Side-chain requirements of a minibinder against DprA

A surface that mixes charged and nonpolar groups poses a double problem: a binder must cover the nonpolar patches while compensating any charges it removes from water. The DNA-protecting protein DprA from Gammaproteobacteria presented such a surface to a 64-residue minibinder. Structures and binding verdicts alike were computed from modelled interfaces, not measured.

Target sequence: MHKTDIHYWLALKLIPRLAVHKKLALVKKFGLETLFEQPSVLTSSHGLSVKQLSRFHQPDWQKVQQIIDTSKNCSSEIIGYNHSAYPKLLKQIYDPPLVLFAQGNTQLLNQAQLGIVGSRNATESGREQACVFAQGMAQSHIVVTSGLALGIDAAAHKGALTYDASTIAVVATGLDSIYPARHNPLAKQILAQQGLLISEFVPGTPARAGHFPKRNRIISGMSQGVLVVEATLKSGSLITARCALEQNRDVFAVPNSIYNEQAKGCHWLIKQGAKLVEDCADILEELNLDENSSLHLKQERQEQLNSQLIQNKEEDKIIPQKDLCNDALLASVGFEVTPVDRVVSRSKLPIEEVLTRLTVLELSGLVSAVPGGYLRVK

Starting binder sequence: MSRFEPGSRADRLKQEVLAVLTPEQREAFLKLDDESDDGETSDEDFVYYALDFVRPGDIDLDEL

Each round altered the parent sequence, meaning the best design up to that point.

In round 1, the predicted verdict on R9→Y with R55→E was unfavorable. The binder's R9, in helix 1, and R55, in helix 3, had formed salt bridges with target E353 and E362, respectively. The variant could not be placed reliably, so the loss of these charge pairs was only a likely cause.

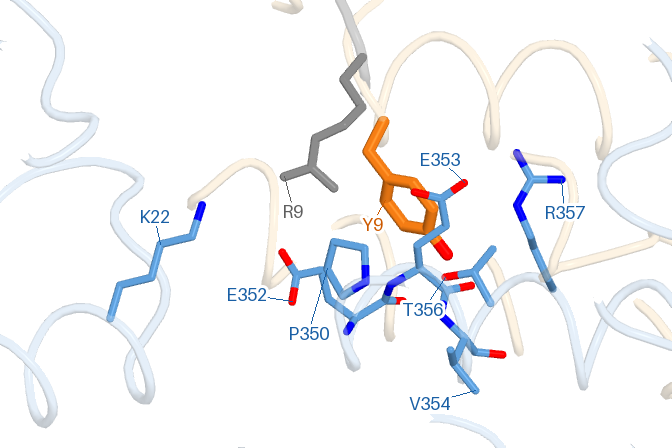
R9→Y laid onto the parent's pose near target E352 and E353, with the old side chain gray, the new one orange and target residues blue. These views use one predicted model apiece and draw its polar contacts as dashes; the discussion ignores those that don't recur across predictions.

The round 2 variant, L51→D with R55→L, showed a large loss in predicted affinity. Binder L51 had rested against target T359. No dependable pose emerged, but burying a carboxylate there and removing the bridge to target E362 could both have been costly.

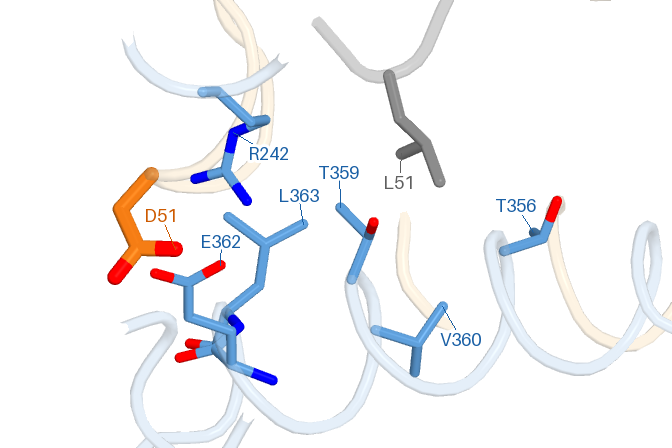
L51→D laid onto the parent's pose near target T359, E362 and L363.

Once D37→L and Y49→A were introduced in round 3, the modelled interaction weakened sharply. Binder D37 had paired with target R17, while Y49 had hydrogen-bonded to target D95 and R217 and lain against K214 and R217. The new arrangement was uncertain, but neither replacement could supply those polar interactions.

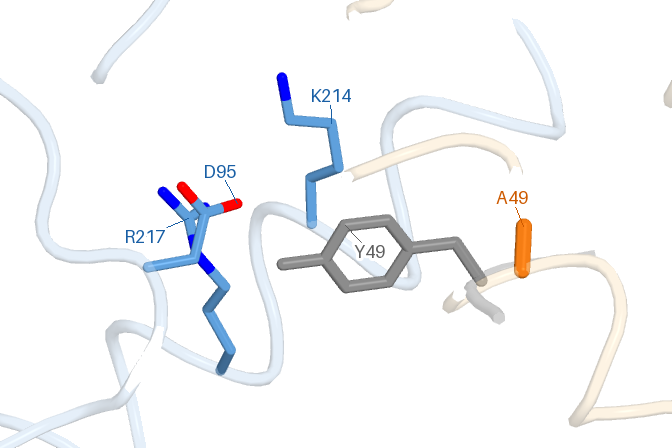
Y49→A laid onto the parent's pose beside target D95, K214 and R217.

For Y49→N with I59→Q, in round 4, the computed verdict was unfavorable. Binder I59 had made no lasting contact, which pointed toward the lost tyrosine, whose reach and ring surface asparagine lacks. With paired substitutions and no trustworthy pose, this remained an inference.

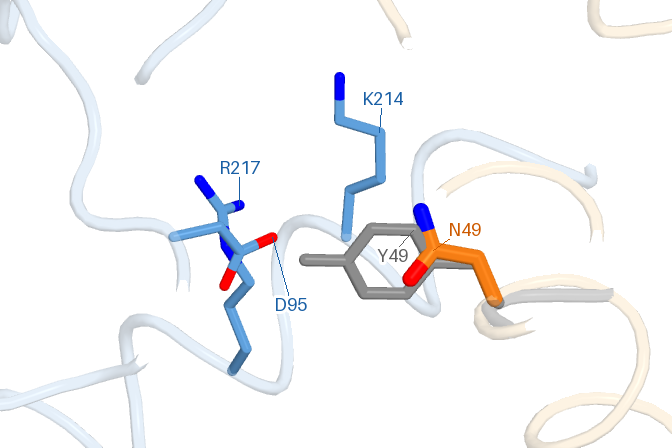
Y49→N with target D95, K214 and R217.

Round 5, combining R3→W and D58→Q, gave a loss in predicted affinity. Binder R3 had lain against target R17 despite their shared charge, and binder D58 had only grazed target K234. The variant's placement was unresolved, and the old contacts offered no clear explanation.

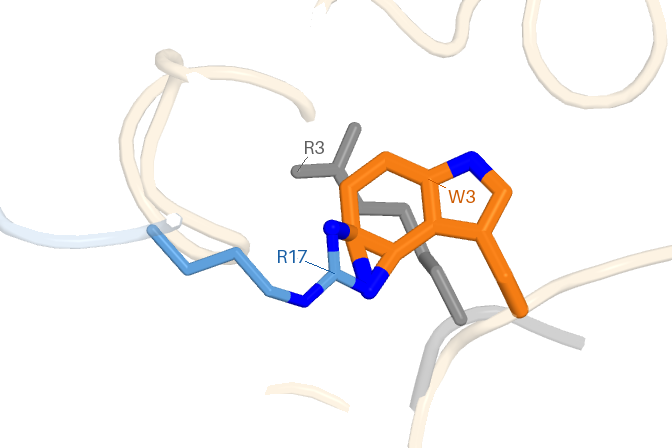
R3→W beside target R17.

With L13→K alone, in round 6, the modelled interaction weakened. The binder's leucine had nestled among target E353, T356 and R357. Although no reliable pose was obtained, lysine plausibly paid a price for shedding water so near an arginine.

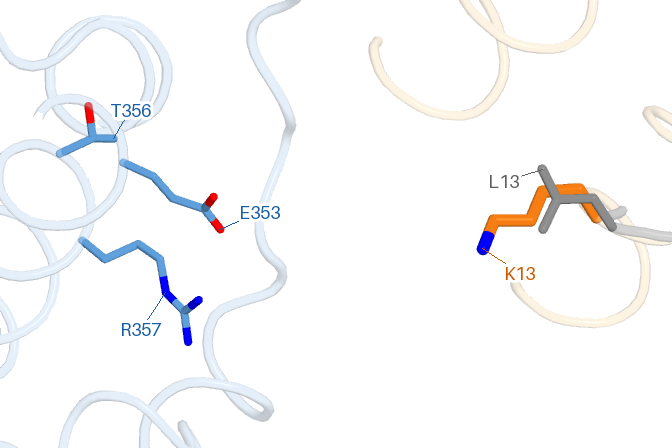
L13→K among target E353, T356 and R357.

The predicted verdict on round 7, D52→R with I59→F, was neutral. Binder position 52 exchanged its contact with target I239 for a salt bridge to E246 and a hydrogen bond to T359, while binder F59 took over against I239. Repulsion between the new arginine and target R242 may have offset these gains. The starting design remained the parent sequence.

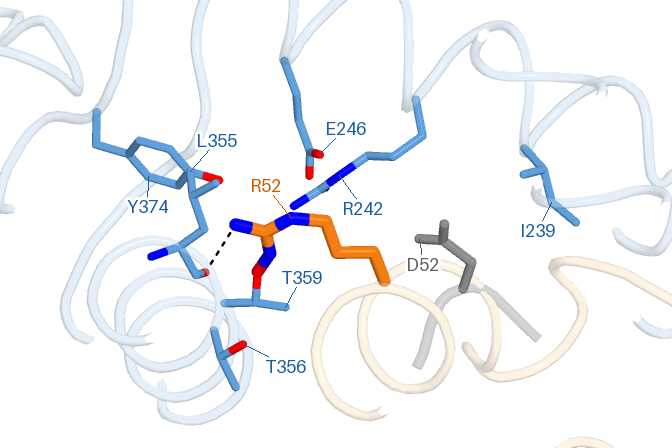
D52→R near target I239, R242, E246 and T359.

The round 8 variant, P56→F, showed a large gain in predicted affinity. Proline in binder helix 3 had touched target L238 and W268; phenylalanine kept both and also reached I239, probably filling this hydrophobic patch more completely. Binder D58 also gained a backbone hydrogen bond with target K234, and binder Y48 a hydrogen bond to target R242. F56 was carried forward.

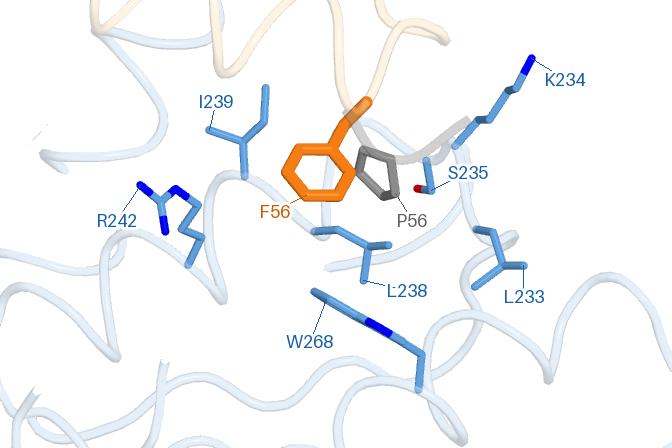
P56→F near target L238, I239 and W268, with the old binder laid onto the new pose.

Once R3→D and Y48→S were introduced in round 9, the computed interaction weakened. Binder position 3 lost its hold on target R17. Binder Y48 had hydrogen-bonded to target R242 and E246 and covered L355, whereas the small serine merely brushed T356. Either loss could have mattered, as could the separation of binder F56 from target W268.

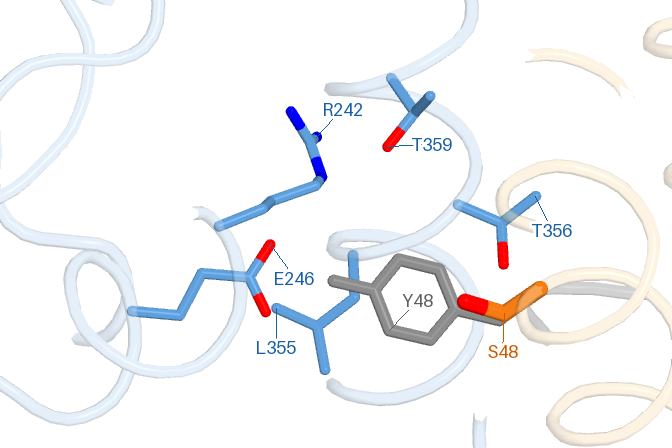
Y48→S with target R242, E246, L355 and T356.

For E16→W with T41→E, in round 10, the predicted verdict was unfavorable. Binder position 16 traded a salt bridge with target R357 for packing against N326 and R357. Position 41 turned its hydrogen bond with target K214 into a salt bridge, but binder D38 lost its own bridge to that lysine. The added acid apparently just redistributed the loop's charge pairs.

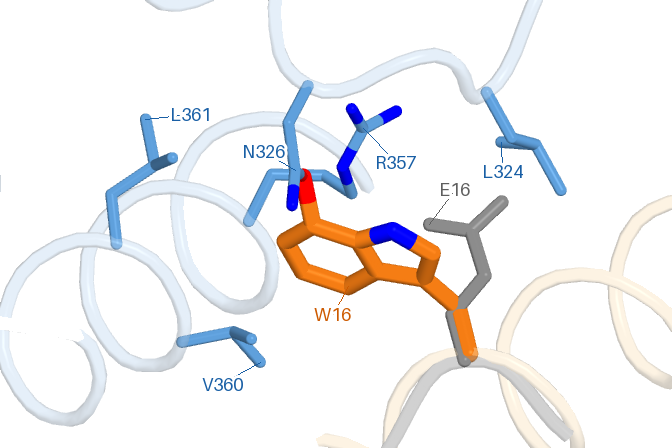
E16→W near target N326 and R357.

Round 11, pairing D52→L with L64→Y, gave a gain in predicted affinity. Binder L52 still met target I239, giving up the aspartate's salt bridge to R242, while Y64 found no stable partner. Binder F56 gained a backbone hydrogen bond with target S235. A better nonpolar match to the isoleucine was a plausible cause, though neither substitution was tested alone. Both entered the parent sequence.

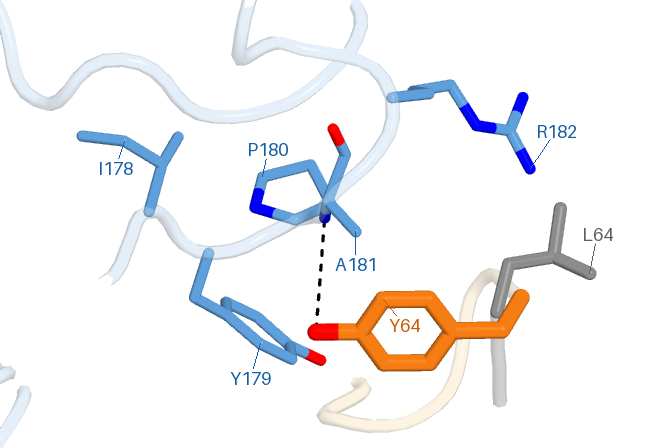
L64→Y near target Y179, A181 and R182.

With G39→E and L61→S in place in round 12, the modelled interaction strengthened. Binder E39 preserved the backbone hydrogen bond to target R17 and added a salt bridge to it. Binder S61 gave up leucine's contacts with target Y179 and F212, but binder Y64 settled against target A207 and R208, and binder E63 formed a backbone hydrogen bond to target R120. The charge pair, the rearranged tail or both may have helped, and both substitutions were kept.

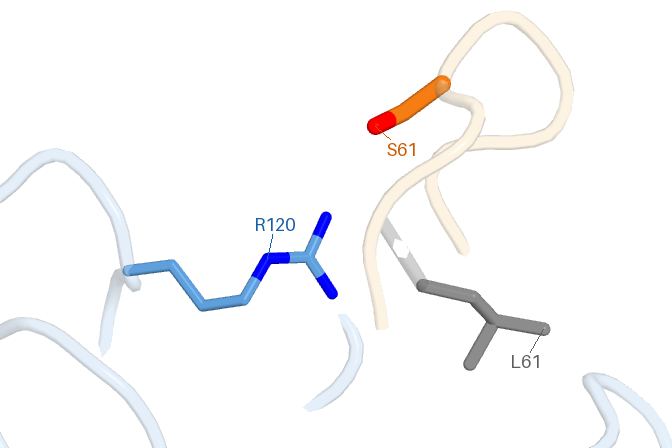
L61→S beside target R120, with the old binder laid onto the new pose.

The computed verdict on round 13, T41→D with F56→V, was strongly unfavorable. Valine still touched target I239 but lost L238, R242 and W268, consistent with a need for bulk there. Binder D41 formed a salt bridge with target K214, yet binder E39 lost its bridge, and E40 its backbone hydrogen bond, to target R17. The damage could therefore have come from either site.

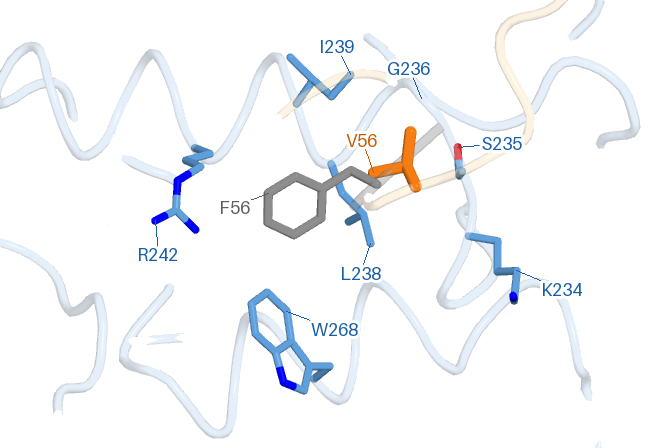
F56→V with target S235, L238, I239 and W268.

The round 14 variant, V17→Y with R55→L, showed a loss in predicted affinity. The binder's tyrosine hydrogen-bonded to target T356 and the backbone of R357, where valine had made only glancing contact. Binder L55 stayed against target L363 but could not pair with E362, a loss that may have outweighed the new bonds.

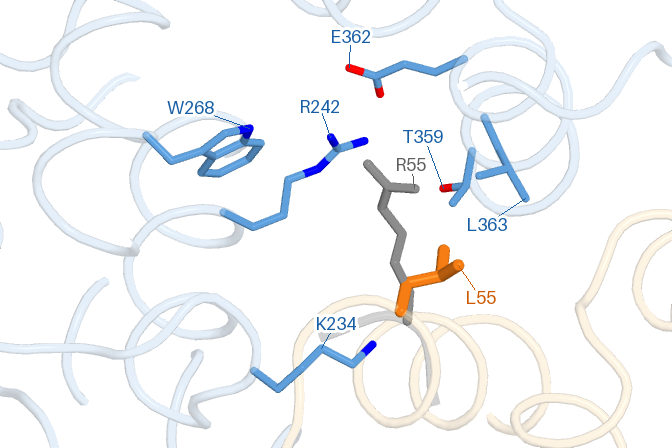
R55→L near target R242, E362 and L363.

Once E44→N and Y48→F were introduced in round 15, the modelled interaction persisted essentially unaltered. Binder position 44 still met target E352, and the ring at 48 still covered target L355 and T356. The tyrosine hydroxyl thus seemed dispensable in this parent sequence. Neither substitution was retained.

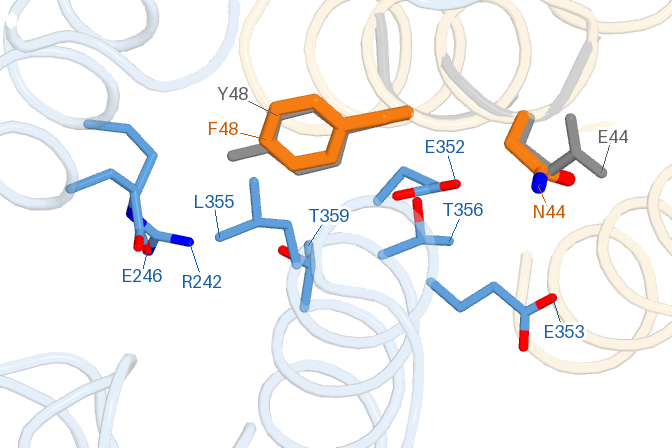
Y48→F and E44→N near target E352, L355 and T356.

For L13→F, in round 16, the predicted verdict was neutral. Phenylalanine touched target E353, T356 and R357 just as leucine had, suggesting that extra nonpolar bulk was tolerated without benefit. Leucine stayed.

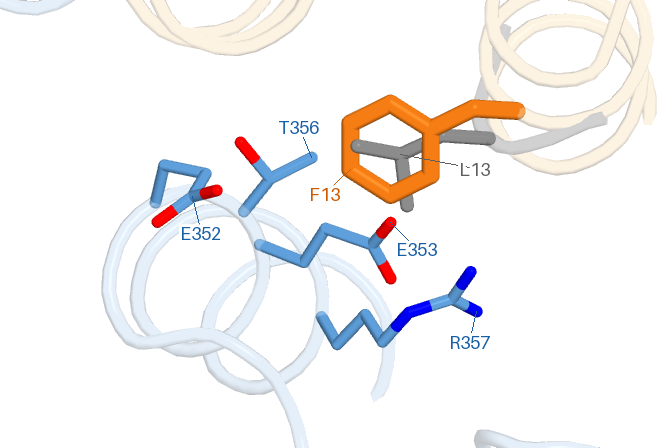
L13→F among target E353, T356 and R357.

The best design overall came from round 12. It carried G39→E, D52→L, P56→F, L61→S and L64→Y, and was predicted to bind far better than the start.

Final binder sequence: MSRFEPGSRADRLKQEVLAVLTPEQREAFLKLDDESDDEETSDEDFVYYALLFVRFGDIDSDEY

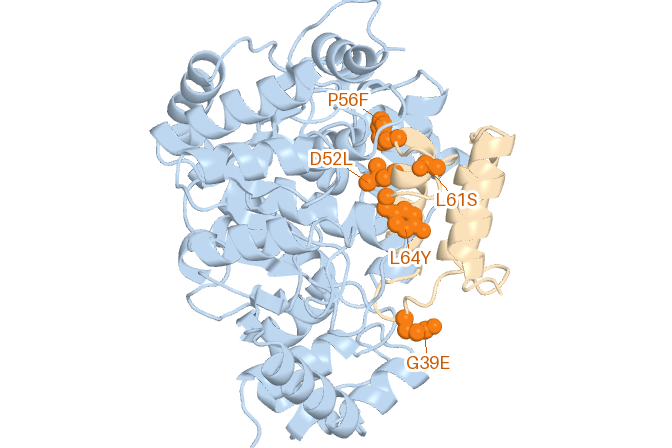
The final complex, with the target pale blue, the binder pale orange and side chains that differ from the start as orange spheres.

Taken together, the predictions favored an interface carried by binder helix 3. The clearest preference was for a large aromatic residue at 56, against target L238, I239 and W268. Paired substitutions suggested, less directly, an aromatic ring at binder position 48, tyrosine at 49, leucines at 51 and 52, and arginine at 55 opposite target E362. Around this core, the favored binder had a nonpolar residue at 13, arginine at 9 and glutamate at 16 facing opposite charges, glutamate at 39 beside target R17, and a tail bearing S61 and Y64. The predictions disfavored lysine at binder position 13, along with variants that shrank the rings at 48, 49 or 56, placed an acid at 41 or 51, or replaced the arginines at 3, 9 or 55.